Single-residue changes in a nanobody designed against a PIN domain-containing protein

The target is a PIN domain-containing protein from Actinomycetota, with the sequence: MLILDSGGLSRLSQRTRRAAALIAALRDENLWPPVVPTVVIAESTSGAARTDTNVNRLLKSCDVETIVPETTARRAGYLRARAGAGSAVDALLVAMAEPGGTVLTGDRADLEALAAHAQGVVVEVV

The starting binder, a nanobody numbered sequentially along its chain, is: EVQLVESGGGLVQAGGSLRLSCVASGITLNNGQMAWYRQPPGNERDWVATIFRDRTYYADSVKGRFTVSRDNAKNTLYLQMNSLEPEDTATYYCWDNGYRIWGQGTLVTVSS

Folding the sequences together gives this model.
């Protein structure tokens, strides 16, 4: 499972050769399509169609996850308390990636602090 | 059909070593994310080690004792287990994150 945070979603949504190369590598590694939880969409979009064009295009090729079970939310709270870092969204992403998933981000620090208390979650920076 | 098949488990005395293998079929291993998990008798499946691209990650309980590696030419993921303890007794499973598939497991029993 590959999960995008807002930074990962933003970076992959860019219309650049680098973003295309990153997507090609993820496809070759069988990590495509990524999962995007709806809380990440809330962080990444404004509701203005012109501003959101690139993100909306990428989201059409992603698996949008609409469900966060209570057990996952409570696991996120545990991770956040242990790490002493990261937002509620960051902790939810790490909890959703457990076990053995990857979170793709633009900023490693908080997610790695959370992942240190999680089961086999990898943090990748783009 | 994509399959993962673990082997190399068995009975070993505490302090001993084993090397587990996970042979993939129906796919070609590359730089993708793979992991080892273990399920102790009567317990939940616990993460052991992960390899992704050129990096490796380990649970605190196995750091310094276990090494994950892969040989793409042999289509095989490995787990070298050294300084085995009775607490390492479990069924060990191979996991591929891209295909989201488990192997059938191989039993490791560490006697004191």
């Amino acid at each position: 499972m590959l999960i995008l945070d807002s930074g990962g979603l933003s970076r992959l949504s860019q219309r650049t050769r680098r973003a295309a190369a990153l997507i090609a590598a993820l496809r070759d590694e069988n990590l495509w399509p990524p999962v995007v939880p709806t809380v990440v969409i809330a962080e990444s979009t404004s509701g203005a169609a012109r501003t959101d064009t690139n993100v909306n295009r990428l989201l059409k090729s992603c698996d949008v996850e609409t469900i966060v079970p209570e057990t996952t939310a409570r696991r996120a709270g545990y991770l956040r308390a242990r790490a002493g870092a990261g937002s509620a969204v960051d902790a939810l992403l790490v909890a959703m990636a457990e076990p053995g998933g990857t979170v793709l981000t633009g900023d490693r620090a908080d997610l790695e602090a959370l992942a240190a208390h999680a089961q086999g979650v990898v943090v990748e920076v783009v | 059909e994509v399959q993962l098949v673990e082997s190399g488990g068995g009975l070993v005395q505490a302090g001993g070593s084993l090397r587990l293998s996970c042979v993939a079929s129906g796919i070609t291993l590359n730089n993708g994310q793979m992991a080892w998990y273990r399920q102790p008798p009567g317990n939940e499946r616990d993460w052991v080690a992960t390899i992704f691209r050129d990096r490796t990650y380990y649970a605190d309980s196995v750091k310094g004792r276990f090494t994950v590696s892969r040989d793409n030419a042999k289509n095989t993921l490995y787990l070298q287990m050294n300084s085995l303890e009775p607490e390492d007794t479990a069924t060990y499973y191979c996991w591929d994150n891209g295909y989201r598939i488990w192997g059938q497991g191989t039993l490791v029993t560490v006697s004191s």

All structures and binding outcomes here are computed predictions, and none has been tested by experiment.

The first trial changes Gly32Pro in the binder's CDR1, and the variant is inferior by the score. Glycine only grazes target Glu29, whereas proline rests against both Glu29 and Leu31 in the target. Binder Gln33 gains a hydrogen bond to the backbone of target Gly101, but binder Phe52 loses its contact with Leu31. The added contacts may not repay the loss of glycine's small size and backbone freedom. The starting design remains the parent sequence.

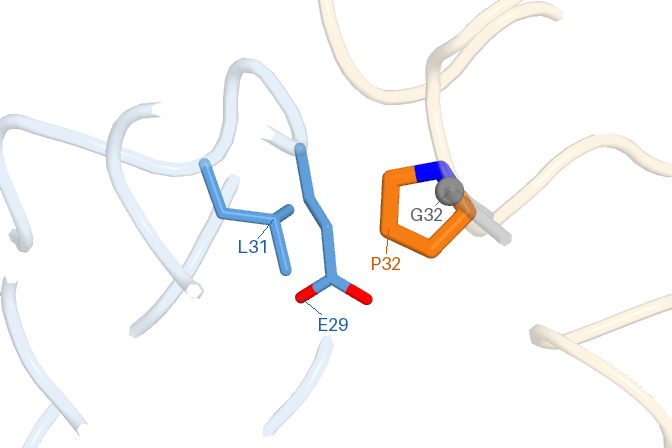
Gly32Pro beside target Glu29 and Leu31, with the old side chain in gray, the new one in orange and target residues in blue. Here and below, any dashes link polar atoms that lie close in one sampled model; a bond that most other predictions lack is treated as absent in the text.

Asn97Ala, in CDR3, is predicted to weaken binding. The asparagine lies against target Met1, pairs with it backbone to backbone, and hydrogen-bonds to the main chain of target Met1 and Gly100. Alanine keeps no consistent contact. Binder Phe52 reaches target Thr102, but binder Tyr37 and Trp47 lose hydrogen bonds and Arg100 leaves Met1. The amide side chain probably anchors CDR3 in a way that a methyl group cannot, and Asn97 is kept.

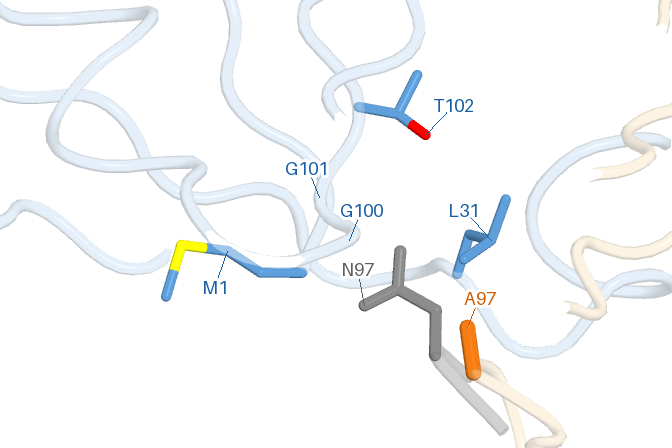
Asn97Ala with target Met1, Leu31, Gly100, Gly101 and Thr102.

With Asn31Ile in CDR1, predicted binding is essentially unchanged. Asparagine just brushes target Glu29, and isoleucine makes no lasting contact. Binder Phe52 gains contact with Glu29, while binder Arg100 loses it with target Met1. The side chain at this position appears to contribute little directly, and the parent sequence stays as it is.

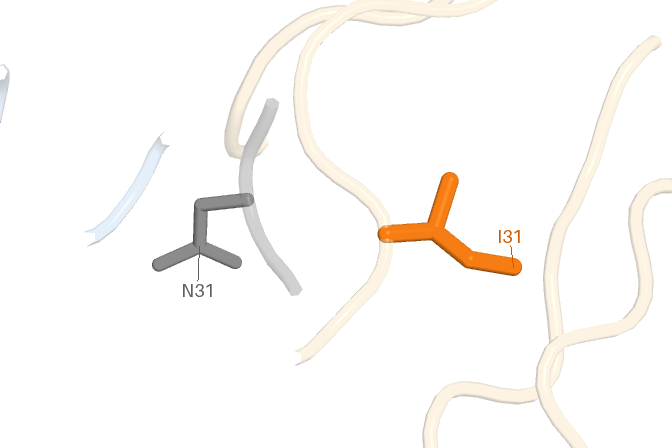
Asn31Ile, with the old binder laid onto the new pose and no target residue close enough to be drawn.

Trp95Phe, in CDR3, is far superior by the score. Tryptophan makes only marginal contact with target Gly100, but phenylalanine settles against it, although binder Phe52 loses contact with target Glu124. Glycine has no side chain and so offers bare backbone, which the smaller ring may approach more easily than the bulky indole. The variant becomes the parent sequence.

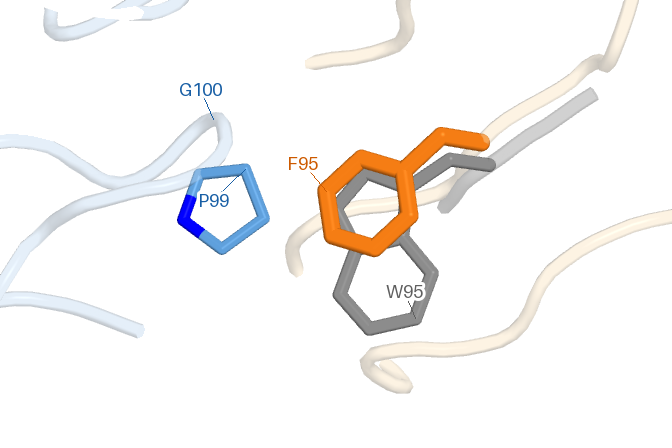
Trp95Phe next to target Pro99 and Gly100.

The change Arg100Lys, also in CDR3, is predicted to weaken binding greatly. Arginine lies along target Met1 and hydrogen-bonds to the backbone of target Pro99, while lysine merely skims Met1. Binder Asn97 also loses its packing and backbone pairing with Met1, and binder Arg55 comes near the like charge of target Arg108. Since lysine preserves the positive charge, the reach and broad hydrogen-bonding group of arginine are probably what matter. Arg100 is retained.

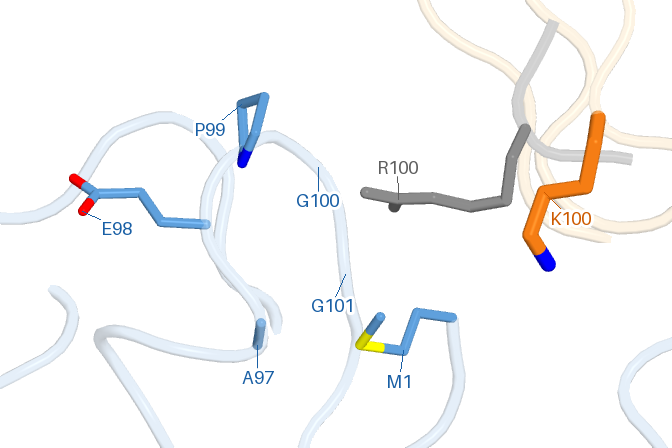
Arg100Lys with target Met1 and the stretch from Ala97 to Gly101.

Phe52Tyr in CDR2 is comparable to the parent sequence by the score. Both rings sit against target Glu29 and Leu31, and tyrosine adds a hydrogen bond to Glu29. That bond may bring little net gain because the hydroxyl and carboxylate could otherwise bond to water. The change is not carried forward.

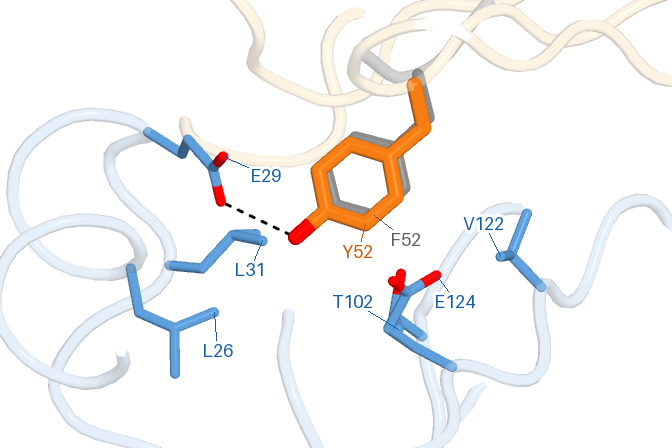
Phe52Tyr among target Leu26, Glu29, Leu31, Thr102, Val122 and Glu124.

Asn31Pro, in CDR1, is predicted to strengthen binding. Proline, like asparagine, has only glancing contact with target Glu29, and binder Asn30 loses its hydrogen bond to the backbone of target Asp28, so the contacts do not explain the gain. Proline may hold the loop in a useful shape, an effect that the earlier isoleucine would not share. Pro31 joins Phe95 in the parent sequence.

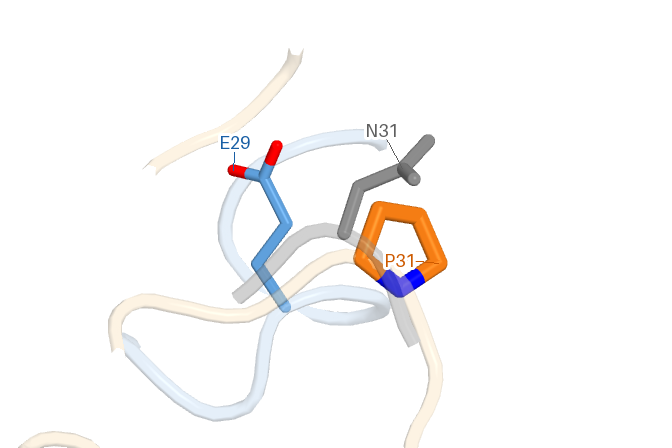
Asn31Pro near target Glu29.

At the neighboring position, Gly32Thr is far inferior by the score. Threonine grazes target Glu29 much as glycine does, and binder Phe52 regains contact with target Glu124. Nothing in these contacts accounts for the decline. As with proline here, the loop may need a conformation or a close fit that glycine allows best. Gly32 stays.

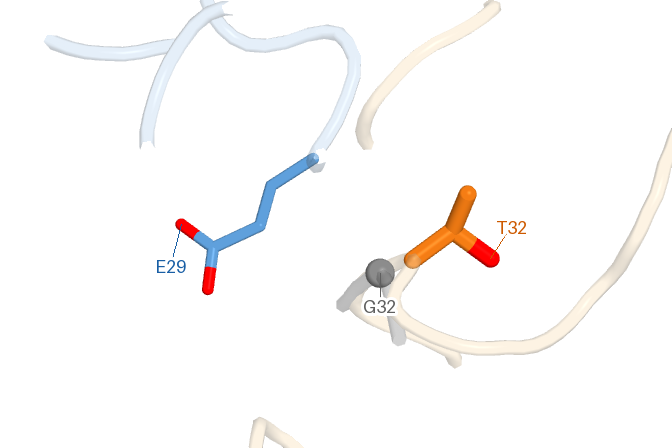
Gly32Thr near target Glu29.

A large weakening of binding is predicted for Tyr57Arg in CDR2. Tyrosine rests on Val122 in a target strand. Arginine touches both Val122 and target Gly120, but the binder shifts its position. Binder Asn30 and Gly32 make new contacts around target Asp28 and Glu29, while framework Tyr37 loses its packing with target Pro99 and its hydrogen bonds to the backbone of target Gly100 and Gln119. An aromatic ring against the valine may help keep the framework seated, and the change is discarded.

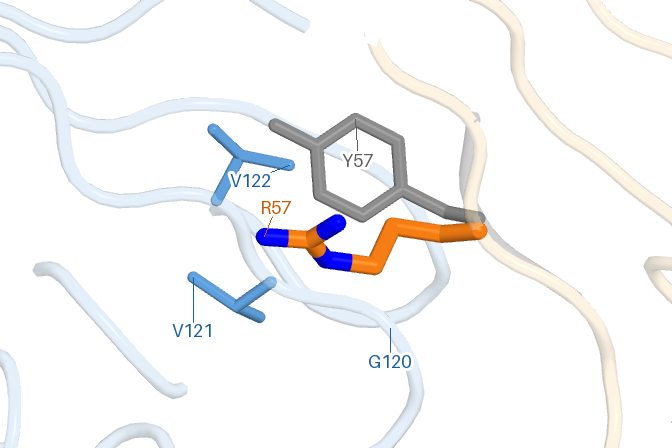
Tyr57Arg with target Gly120, Val121 and Val122, the old binder laid onto the new pose.

Tyr99Arg, in CDR3, is markedly inferior by the score. Tyrosine leans on target Asn30, and arginine keeps that contact and adds a hydrogen bond. Elsewhere, binder Phe52 moves from target Glu29 to Glu124, and binder Tyr57 bonds to Glu124 while binder Arg53 loses its salt bridge there. Binder Tyr37 loses its bond to target Gln119, and binder Arg55 approaches target Arg108. These rearrangements seem to outweigh the local gain, and Tyr99 remains.

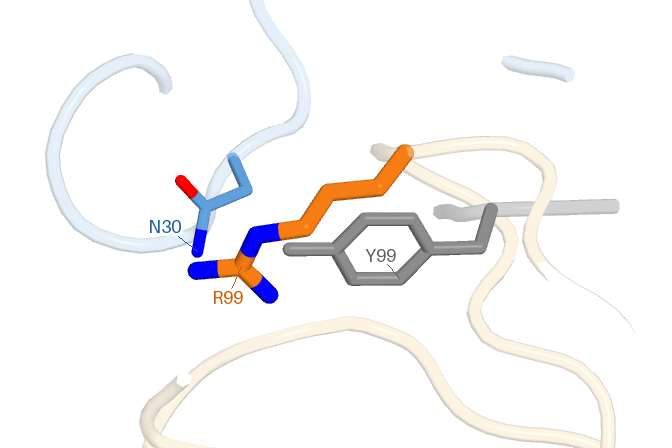
Tyr99Arg beside target Asn30.

For Arg53Trp in CDR2, the prediction is much weaker binding. Arginine lies against target Glu29 and forms salt bridges with both Glu29 and Glu124, linking a helix and a strand of the target. With tryptophan the complex cannot be modelled reliably, so its contacts are unknown. A bulky, neutral ring is probably a poor match for this acidic patch. The parent sequence keeps Arg53.

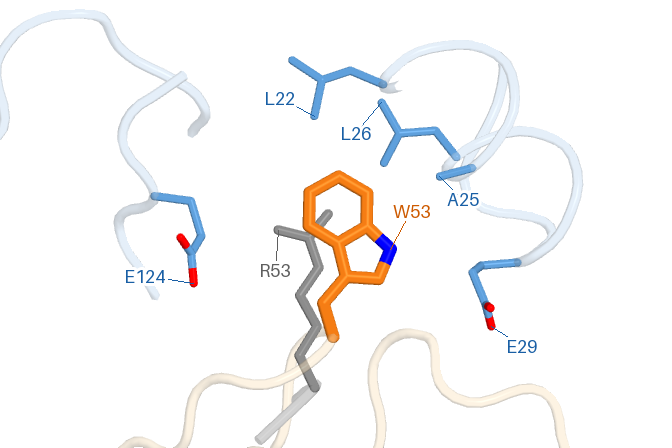
Arg53Trp with target Leu22, Ala25, Leu26, Glu29 and Glu124.

Gly32Asn, in CDR1, is far inferior by the score. Glycine has only slight contact with target Glu29, yet its replacement leaves the binder without a dependable placement. Proline, threonine and asparagine differ widely in chemistry and all fare worse, which suggests that this position has little tolerance for a side chain. Glycine is again retained.

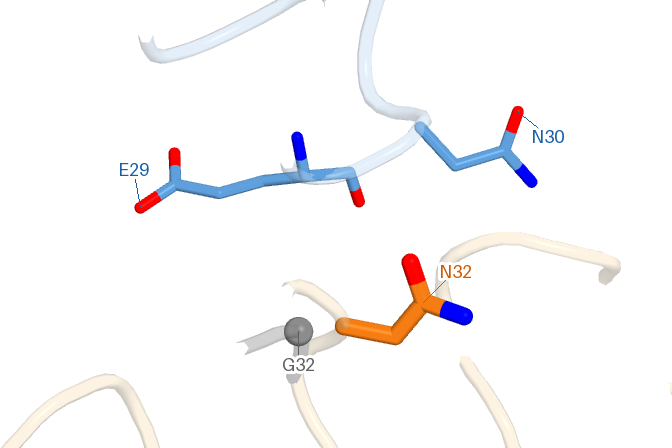
Gly32Asn near target Glu29 and Asn30, with the variant laid onto the earlier design's pose.

Met34Asn, also in CDR1, is superior by the score. Neither residue makes sustained contact with the target, and the only gain is that binder Phe52 touches target Glu124 again. That contact also appears in inferior variants, so it is not a sufficient explanation. Position 34 usually faces the nanobody core, and the effect may be an indirect one on loop shape. Asn34 enters the parent sequence alongside Pro31 and Phe95.

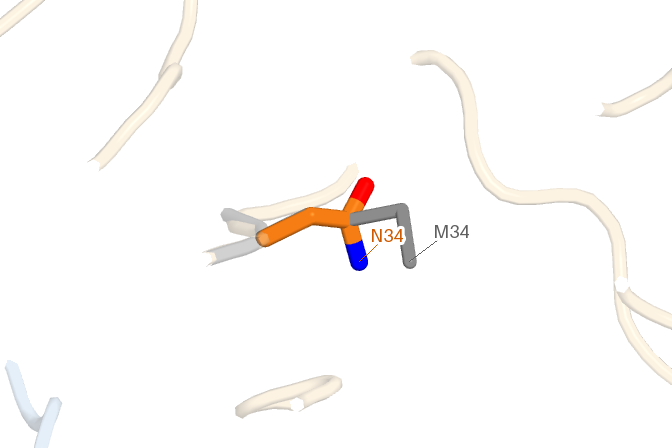
Met34Asn, with no target residue close enough to be drawn.

Predicted binding weakens sharply with Gly98Arg in CDR3. Glycine hardly reaches target Asn30, whereas arginine presses against it. Binder Thr50 gains contact with target Val122, and binder Asn97 bonds to the backbone of target Pro99. However, binder Pro31 leaves target Asp28, binder Phe52 leaves target Glu29, and binder Tyr37 loses its bond to target Gln119. The long side chain may push the binder out of its preferred seating, and the change is dropped.

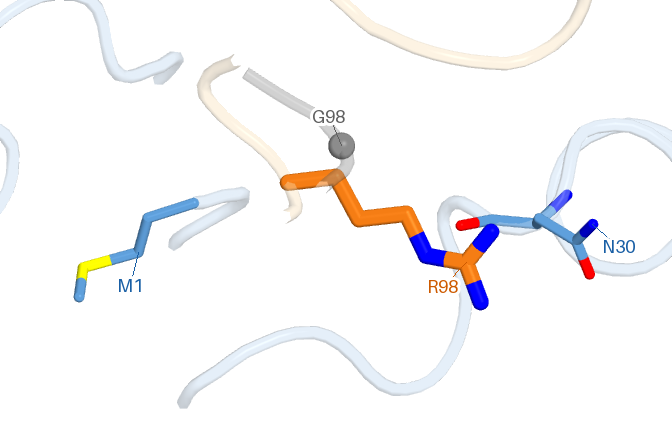
Gly98Arg with target Met1 and Asn30.

Phe95Asn, in CDR3, is far inferior by the score. Phenylalanine covers target Gly100, while the shorter, polar asparagine holds no contact. Binder Asn97 also stops packing against target Met1 and Gly100, and binder Tyr37 loses its bond to target Gln119. Together with the tryptophan result, this suggests that the site prefers a nonpolar ring of intermediate size. Phe95 is kept.

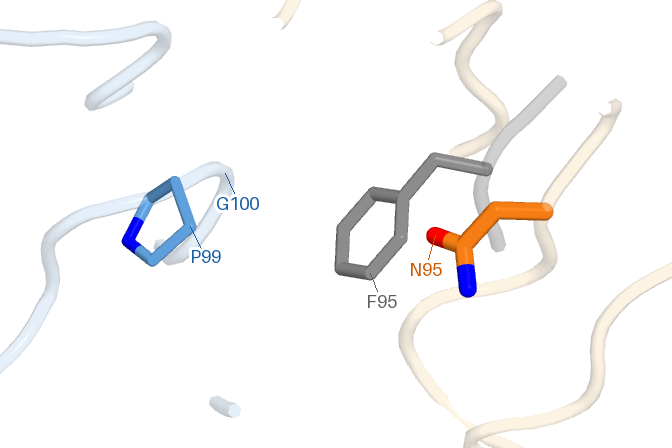
Phe95Asn next to target Pro99 and Gly100.

The CDR2 change Phe52Ile is predicted to weaken binding substantially. Phenylalanine spans target Glu29, Leu31 and Glu124, but isoleucine reaches only target Val122. Binder Asp46 gains a hydrogen bond to target Gln119, while binder Arg53 loses its salt bridge to Glu124 and binder Asn97 loses its packing with target Gly100. Because tyrosine is tolerated here, a broad aromatic face seems to matter more than hydrophobicity alone. Phe52 is retained.

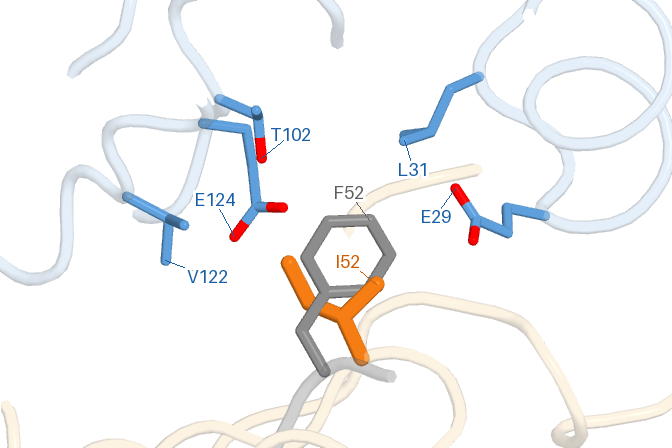
Phe52Ile among target Glu29, Leu31, Thr102, Val122 and Glu124.

The best design overall carries Asn31Pro, Met34Asn and Trp95Phe. It is far superior to the starting design by the score, and its interface is modelled with confidence. Its sequence is: EVQLVESGGGLVQAGGSLRLSCVASGITLNPGQNAWYRQPPGNERDWVATIFRDRTYYADSVKGRFTVSRDNAKNTLYLQMNSLEPEDTATYYCFDNGYRIWGQGTLVTVSS

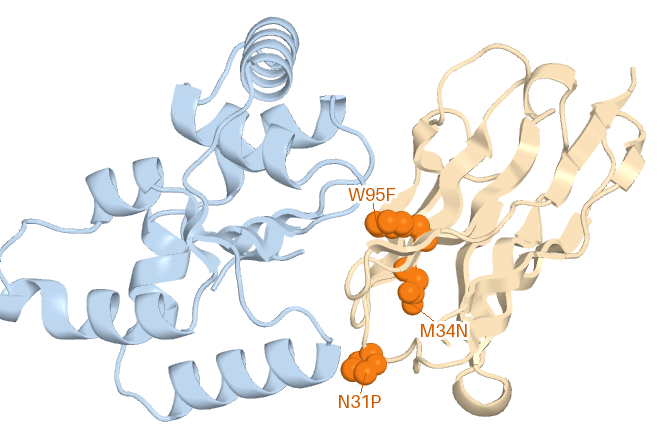
The final complex, with the target in pale blue, the binder in pale orange and the side chains that differ from the start as orange spheres.

The predictions favor a binder that fits closely over target Met1 and the loop around Pro99 and Gly100, using Phe95 for packing and Asn97 and Arg100 for both packing and hydrogen bonds to the target backbone. Binder Gln33, Tyr37, Trp47 and Trp102 extend this surface toward target Thr102, Gln119 and Gly120, although they are not varied here. At the acidic patch of target Glu29 and Glu124, the favored binder residues are arginine at 53 and an aromatic ring at 52, with Arg55 also pairing with Glu124. Tyrosine is preferred to arginine at binder positions 57 and 99, against target Val122 and Asn30 respectively. Glycine at 32 and 98, proline at 31 and asparagine at 34 are favored, possibly through loop shape.

The predictions argue against adding side chains at those glycines, replacing the contacting aromatics with charged or smaller nonaromatic residues, oversizing the ring at 95, or treating lysine as equivalent to arginine at 100. They also give little reward for a new local contact that comes at the expense of established contacts elsewhere in the interface.